# Designing a nanobody against a bacterial response regulator

The target is a bacterial response regulator, or possibly one domain of it.

Target sequence: MTEPIKILIVDDEEDFCFFVHKNLTNTGKFEVYVATNGKYGLELAQTKKPDMILLDLIMPDMSGDEVAQALKNNSETENIPITFLTALVTREDSSDGVMKKIGEKYFIAKPVRTLELVGAIVERLEGC

The site combines a hydrophobic patch (I5, F30, V122, L125), the charged K29 and D51, and the chain's tail, E126 to C128.

Starting nanobody sequence: QVQLQESGGGLVQAGGSLRLSCAASGNTFRLKSMGWYRQAPGKEREFVAGINIIGSTDYADSVKGRFTISRDNAKNTVYLQMNSLKPEDTAVYYCAVRSRSRERPSELTDYWGQGTQVTVSS

Structure prediction before any mutation:
């Protein structure tokens, strides 16, 4: 059987984390870990070695940018792909895919439907 | 760096079956979307079948219902089961790591095998 894809979500919105965890797990293709703050997110990234991190930009205490920088500065986590999943960006044109690259960073606007999120996860991992 | 080695090609009568294998080196195989492509003499290489990292498959219209792609991540291997073969299926078959873009499934990547010849006699 195919080994599940390990996803870490770091986002302080507990209801959002619950929905993402439930919906991705229900596909049978993902193993999902949740951190509701940046420090715990860094800990789980190191201990669980996820295949990819979904990361919100706006969080209390430690912003998503600070989490991303810490991940890149740690040799055990520096190669884990990160996609920001945030309300701070908007969709401009619904005819395109949901994931945008701005500079060297990848973004998905909230809200996002489960099928779109799965597609974006696969696309991000295929590009690594 | 990923290296790919195809096997399983050969000569077969129309209506017959063959199973192609593609062995990959590297411990990141499970995170690679894989494809089979083919090229007949004097023609452009064309997409045959693909399988992504979550096991979803897609096929060229010309092979739907006859060919089945699968993968075994424990063996770092992708397979192409080819049934009901026709002379038009005669080509060199290549395994490749698939393009990042799903818009254009025919795109080649940096990682190809050397190919295996399939010849279907009428």
């Amino acid at each position: 059987m195919t080994e599940p894809i390990k996803i870490l979500i770091v986002d302080d919105e507990e209801d959002f984390c619950f929905f993402v965890h439930k919906n991705l797990t229900n596909t049978g293709k993902f193993e999902v870990y949740v951190a509701t703050n940046g420090k715990y997110g860094l800990e789980l990234a190191q201990t669980k070695k996820p295949d990819m991190i979904l990361l919100d930009l706006i969080m209390p205490d430690m912003s998503g940018d600070e989490v991303a920088q810490a991940l890149k500065n740690n040799s055990e986590t520096e190669n884990i792909p990160i996609t920001f999943l945030t309300a701070l960006v908007t969709r401009e044109d619904s005819s395109d895919g949901v994931m945008k690259k701005i500079g060297e960073k990848y973004f998905i606007a909230k809200p996002v439907r489960t099928l779109e999120l799965v597609g974006a996860i696969v696309e991000r991992l295929e590009g690594c | 760096q990923v290296q790919l080695q195809e096997s399983g090609g050969g000569l077969v009568q129309a209506g017959g079956s063959l199973r192609l294998s593609c062995a990959a080196s590297g411990n990141t195989f499970r995170l690679k979307s894989m494809g089979w492509y083919r090229q007949a003499p004097g023609k452009e290489r064309e997409f045959v079948a693909g399988i992504n990292i979550i096991g979803s498959t897609d096929y060229a219209d010309s092979v739907k219902g006859r060919f089945t792609i699968s993968r075994d991540n424990a063996k770092n291997t992708v397979y192409l089961q080819m049934n009901s073969l026709k002379p038009e299926d005669t080509a060199v078959y290549y395994c490749a790591v698939r393009s990042r873009s799903r818009e254009r499934p025919s795109e080649l990547t940096d990682y190809w095998g050397q190919g295996t010849q399939v010849t279907v006699s009428s």

Numbering is sequential along each chain, not by an antibody scheme, and all substitutions are in the nanobody. Every structure and outcome here is a computed prediction, untested by experiment. Each candidate is compared with the parent sequence, the best design so far.

## The binding loops and the target's C-terminal end

Problem: S33R replaces a CDR1 serine hydrogen-bonded to target E126, and S56I a CDR2 serine without steady contact. Is this candidate a weaker or stronger partner?

Solution: Much stronger, by prediction, and both substitutions are kept. R33 only grazes E126 and I56 makes no lasting contact, but nanobody I53 gains packing and a backbone hydrogen bond with E126. The benefit may therefore be indirect.

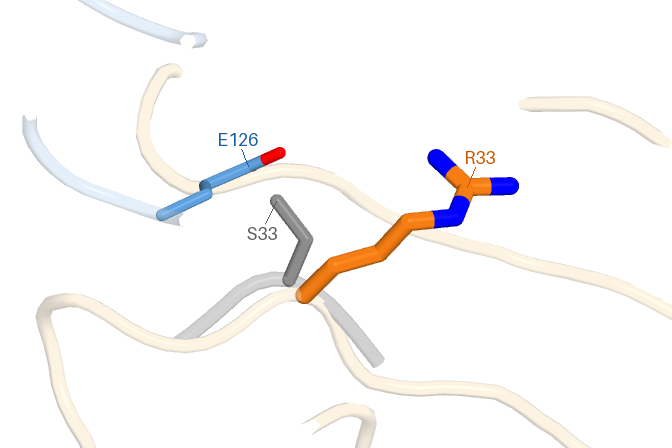
S33R beside target E126, with the old side chain gray, the new one orange and target residues blue. Dashes in these pictures mark polar contacts in a single prediction; the description keeps to bonds found in a majority of the models.

Problem: I53 in CDR2 rests against target I5, V122, L125 and E126, and L108 in CDR3 against target G127. How do I53K and L108I affect the bound state?

Solution: It is predicted to be greatly destabilised, with no reliable pose. A charge probably suits the hydrophobic patch poorly, though L108I may contribute.

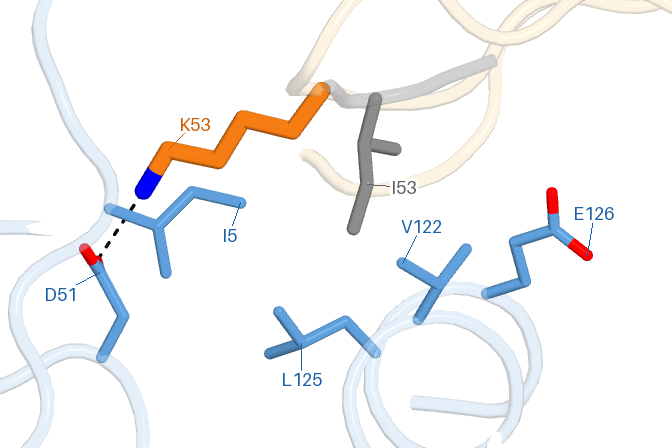
I53K near target I5, D51, V122, L125 and E126.

Problem: G55 in CDR2 lacks steady contact, while R100 in CDR3 hydrogen-bonds to the backbone of target G127. Verdict on G55H with R100S?

Solution: Strongly detrimental in the model, which cannot place this candidate confidently. Serine may lack arginine's reach, or histidine may crowd CDR2.

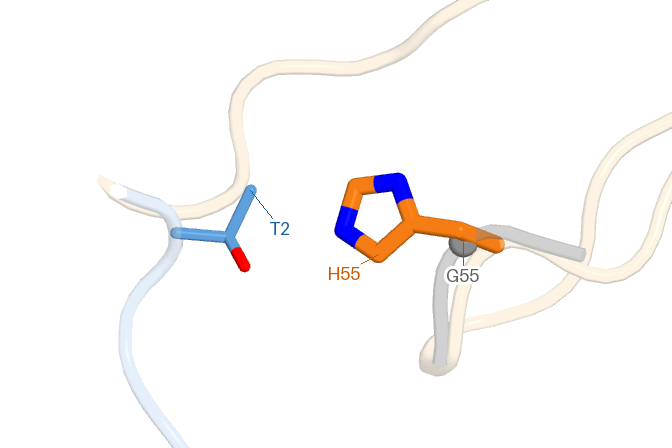
G55H near target T2.

Problem: I53G changes the isoleucine on the hydrophobic patch, and R100K the arginine bonded to target G127. Does this candidate bind less well than the parent sequence?

Solution: Yes, much less well as computed, and its placement is uncertain. Glycine leaves no side chain to cover the patch, and lysine preserves arginine's charge but not its hydrogen-bonding geometry; either could matter.

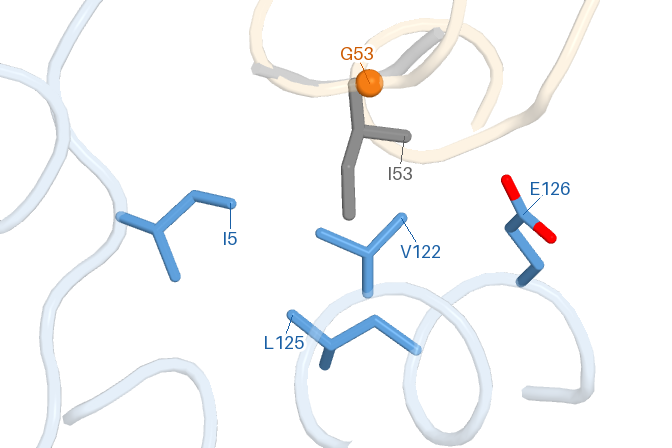
I53G with target I5, V122, L125 and E126.

Problem: R33 grazes target E126, and R100 bonds to target G127. Where does a candidate with R33S and R100S stand?

Solution: Far behind the parent sequence in predicted binding. Both serines touch and hydrogen-bond to E126, and nanobody L31 gains packing against target D51, but I53 loses its backbone bond to E126. The new contacts apparently cannot replace what is lost.

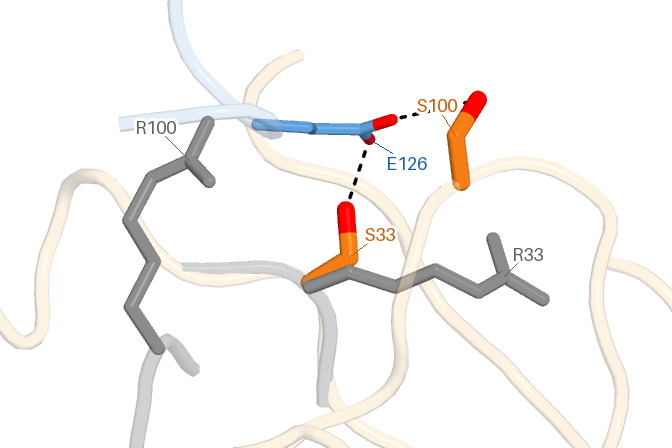
R33S and R100S beside target E126, with the old binder laid onto the new pose.

Problem: L31 in CDR1 lightly brushes target D51, L125 and E126; R98 in CDR3 has no steady partner. Do L31R and R98S make a weaker or stronger binder?

Solution: Far weaker, the prediction suggests, with no dependable pose. Such sparse original contacts do not explain the loss.

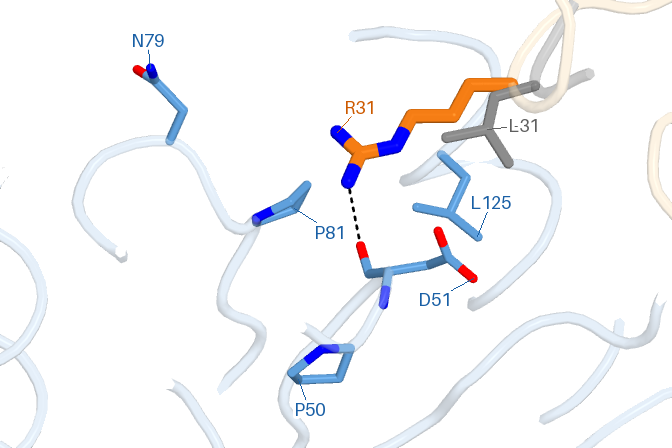
L31R among target P50, D51, N79, P81 and L125.

Problem: I53V alters the residue on the hydrophobic patch, and L108K the leucine against target G127. What is the impact on the bound state?

Solution: The modelled complex is sharply destabilised and its arrangement unclear. Valine, one carbon smaller, may fill the patch less well, but the new lysine could also be responsible.

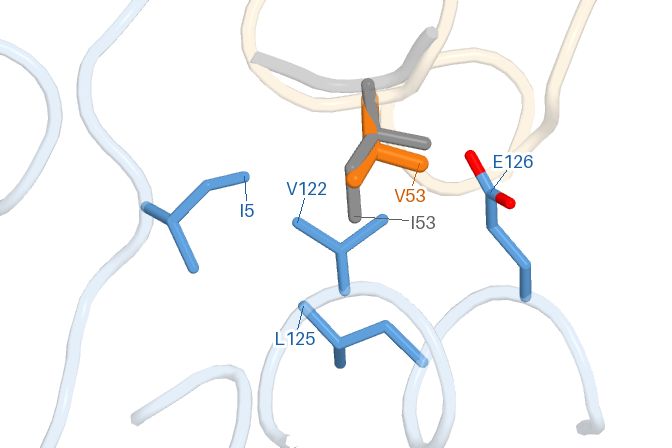
I53V facing target I5, V122, L125 and E126.

Problem: I53N changes the same patch contact, while R100T replaces the arginine reaching target G127. What is the verdict?

Solution: Heavily detrimental, by prediction, and no trustworthy pose emerges. Asparagine is near isoleucine in size but polar, and threonine may be too short to reach G127.

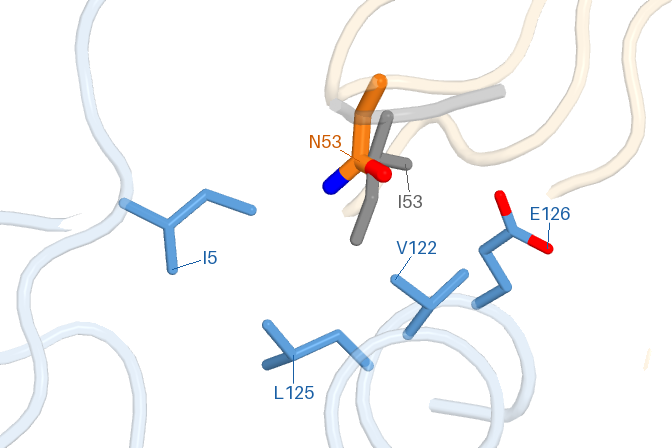
I53N laid onto the earlier design's pose, with target I5, V122, L125 and E126.

## Around target K29 and D51

Problem: Neither M34 in CDR1 nor G55 in CDR2 steadily touches the target. Does a candidate with M34V and G55T bind less well?

Solution: No, it is predicted to bind better, and it becomes the parent sequence. T55 hydrogen-bonds to target K29, while L31 and R33 settle against target D51 and E126 respectively. Threonine's hydroxyl plausibly helps, though its effect is not separated from that of M34V.

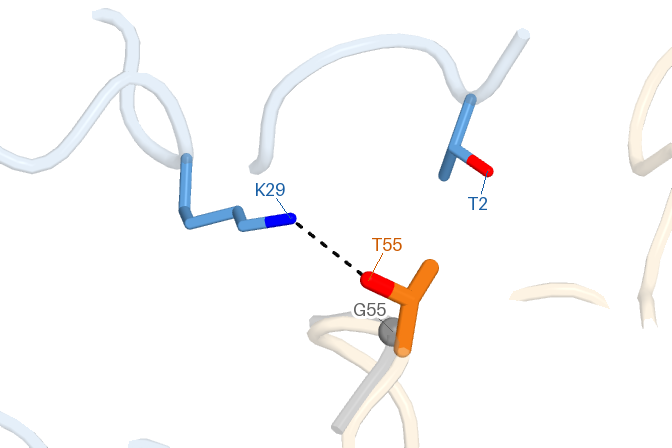
G55T with target T2 and K29.

Problem: In CDR1, R30 forms a salt bridge with target D51, and R33 lies against target E126. Where do R30S and R33L leave the candidate?

Solution: Far behind in the calculation, without a convincing pose. Both substitutions remove positive charge beside acidic target residues, a likely cost.

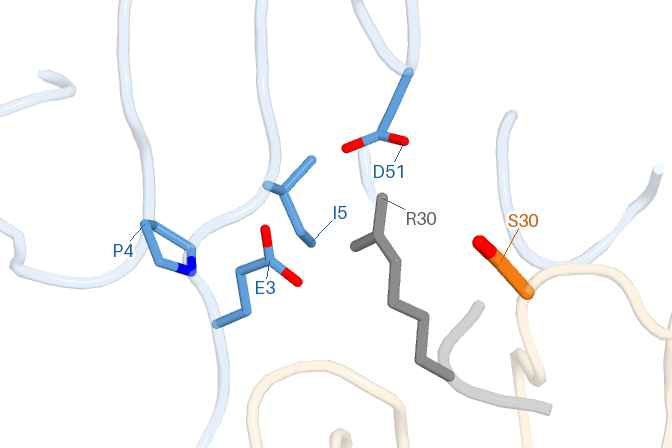
R30S laid onto the earlier design's pose, with target E3, P4, I5 and D51.

Problem: I54 in CDR2 contacts target K29 and V122 and makes a backbone hydrogen bond to K29; S99 in CDR3 skims target C128. Do I54V and S99V give a weaker or stronger partner?

Solution: A much weaker one is predicted, and its position is unresolved. Shortening I54 may loosen its packing, or a branched residue at 99 may disturb CDR3.

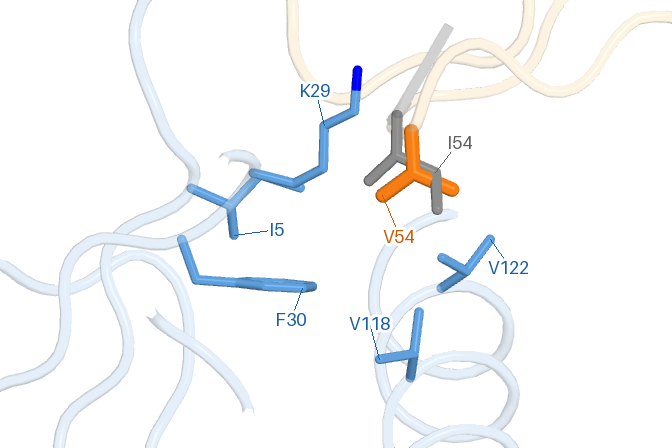
I54V among target I5, K29, F30, V118 and V122.

Problem: R30 pairs with target D51, and R98 now grazes target E126. How would you characterise the impact of R30K with R98S?

Solution: The computed bound state is greatly destabilised. K30 bridges to target E3 and D51 and bonds to the backbone of target P4, but S98 has no steady contact and R33 loses its packing against E126. The contacts do not readily explain so large a drop.

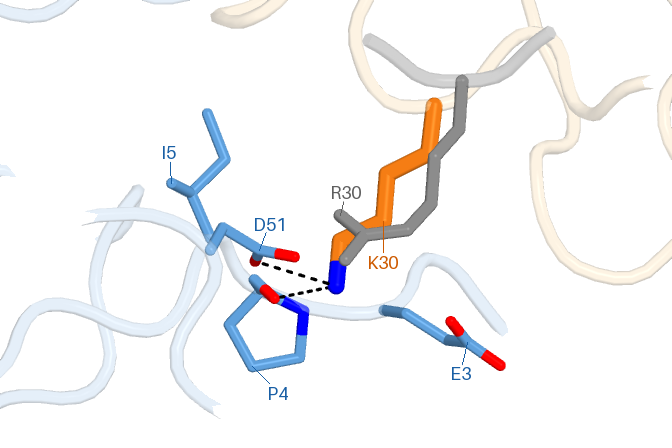
R30K with target E3, P4, I5 and D51.

## The target's tail and the neighbouring patch

Problem: I54 sits against target K29 and V122, while R100 bonds to target G127 and touches C128. Verdict on I54Y with R100F?

Solution: Severely detrimental in the model, leaving no credible pose. Tyrosine may be too bulky, and phenylalanine's side chain cannot hydrogen-bond to the tail.

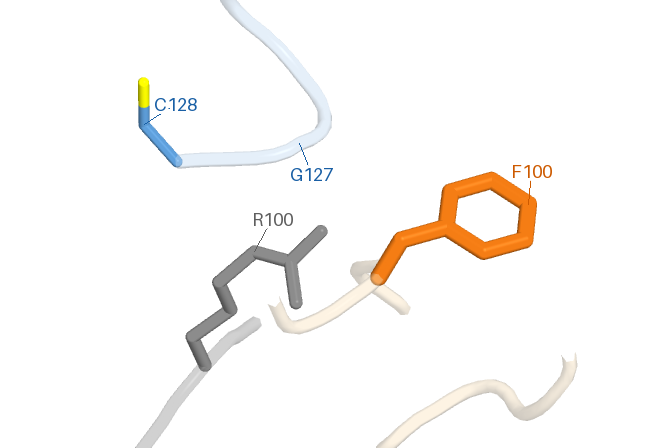
R100F laid onto the earlier design's pose, with target G127 and C128.

Problem: L31 now nestles against target I5, D51 and L125, and S99 skims target C128. With L31A and S99Y, does the candidate bind less well?

Solution: Yes, predicted binding is far poorer and the pose uncertain. Alanine probably gives up hydrophobic contact, while tyrosine may crowd the tail.

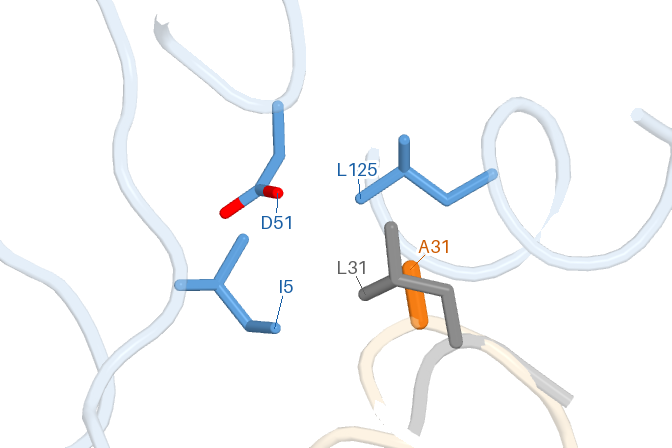
L31A beside target I5, D51 and L125.

Problem: T28 in CDR1 has no lasting contact, and S99 only just reaches target C128. Where does a candidate with T28S and S99A stand?

Solution: Ahead, by prediction, so both substitutions are carried forward. S28 makes no steady contact, A99 brushes target G127, and L31 loses its packing against target D51. These contacts leave the gain unexplained.

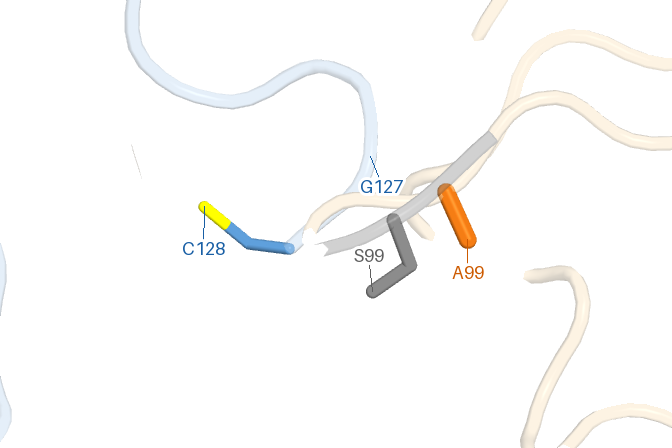
S99A near target G127 and C128.

Problem: R98 brushes target G127, while R100 now hydrogen-bonds to the backbones of target E123, E126 and G127. Do R98W and R100N make a weaker or stronger partner?

Solution: Weaker, the model suggests. W98 finds no steady partner and N100 merely grazes E126, so losing the backbone bonds is a plausible cause.

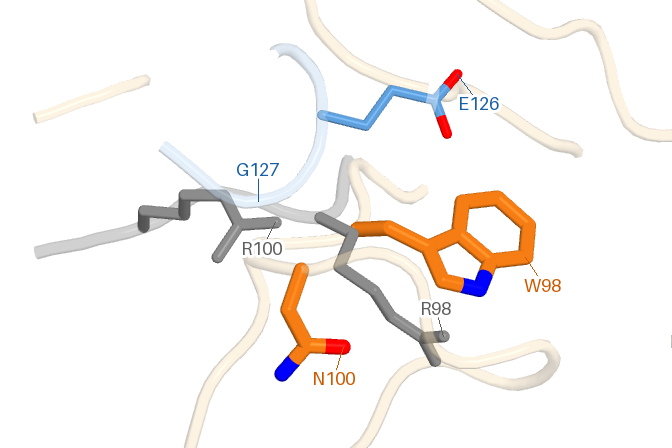
R98W and R100N near target E126 and G127, with the old binder laid onto the new pose.

Problem: K32 in CDR1 lies against target G127 and bonds to the backbone of C128; R33 rests on target E126. What do K32G and R33S do to the bound state?

Solution: They are predicted to destabilise it greatly, and no reliable arrangement is found. Removing both long, positive side chains probably loosens the hold on the acidic tail.

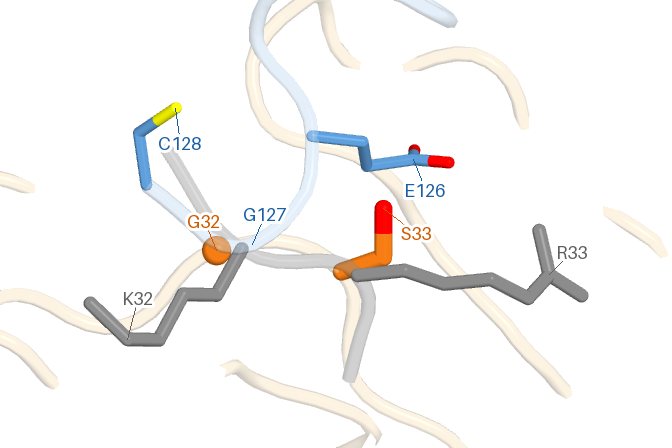
K32G and R33S laid onto the earlier design's pose, with target E126, G127 and C128.

Problem: I53 covers target I5, V122, L125 and E126, and R98 lightly touches target G127. Verdict on I53V with R98S?

Solution: Strongly detrimental, as computed. V53 touches E126 and makes a backbone hydrogen bond to it, but loses the hydrophobic contacts; S98 has no steady partner. The uncovered patch is a likely cause, although every candidate carrying R98S also fares badly.

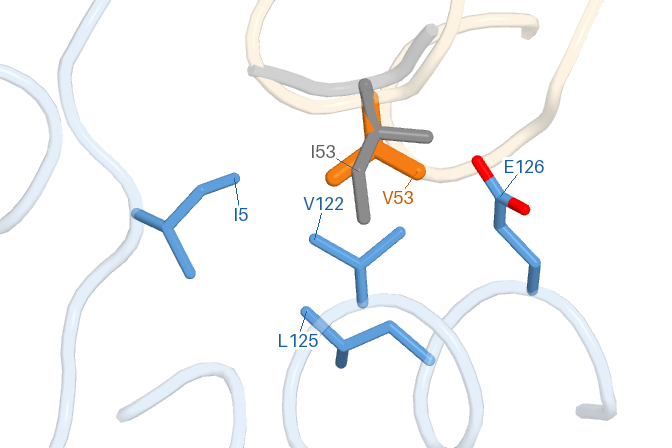
I53V beside target I5, V122, L125 and E126.

## The whole interface

The best design carries T28S, S33R, M34V, G55T, S56I and S99A. It is predicted to bind far better than the starting nanobody, with a confidently modelled interface.

Final sequence: QVQLQESGGGLVQAGGSLRLSCAASGNSFRLKRVGWYRQAPGKEREFVAGINIITITDYADSVKGRFTISRDNAKNTVYLQMNSLKPEDTAVYYCAVRARSRERPSELTDYWGQGTQVTVSS

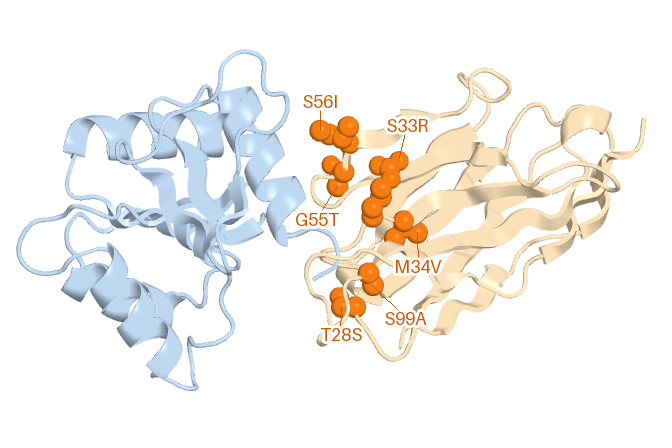
The final complex, with the target pale blue, the binder pale orange and side chains that differ from the start as orange spheres.

Because substitutions come in pairs, individual preferences are inferences. The predictions favor isoleucine at nanobody positions 53 and 54 to cover the hydrophobic patch, threonine at 55 to hydrogen-bond with target K29, and arginine at 30 to pair with target D51. Along the target's tail, they favor the nanobody's hydrophobic L31 and its long, positive K32, R33 and R100, with most hydrogen bonds going to the target's backbone. Small alanine appears to suit position 99.

The predictions argue against smaller or polar residues at 53, resizing 54, adding bulk at 99, and replacing these positive residues or R98. Even conservative substitutions, such as valine for isoleucine or lysine for arginine, appear only in candidates predicted to bind much less well.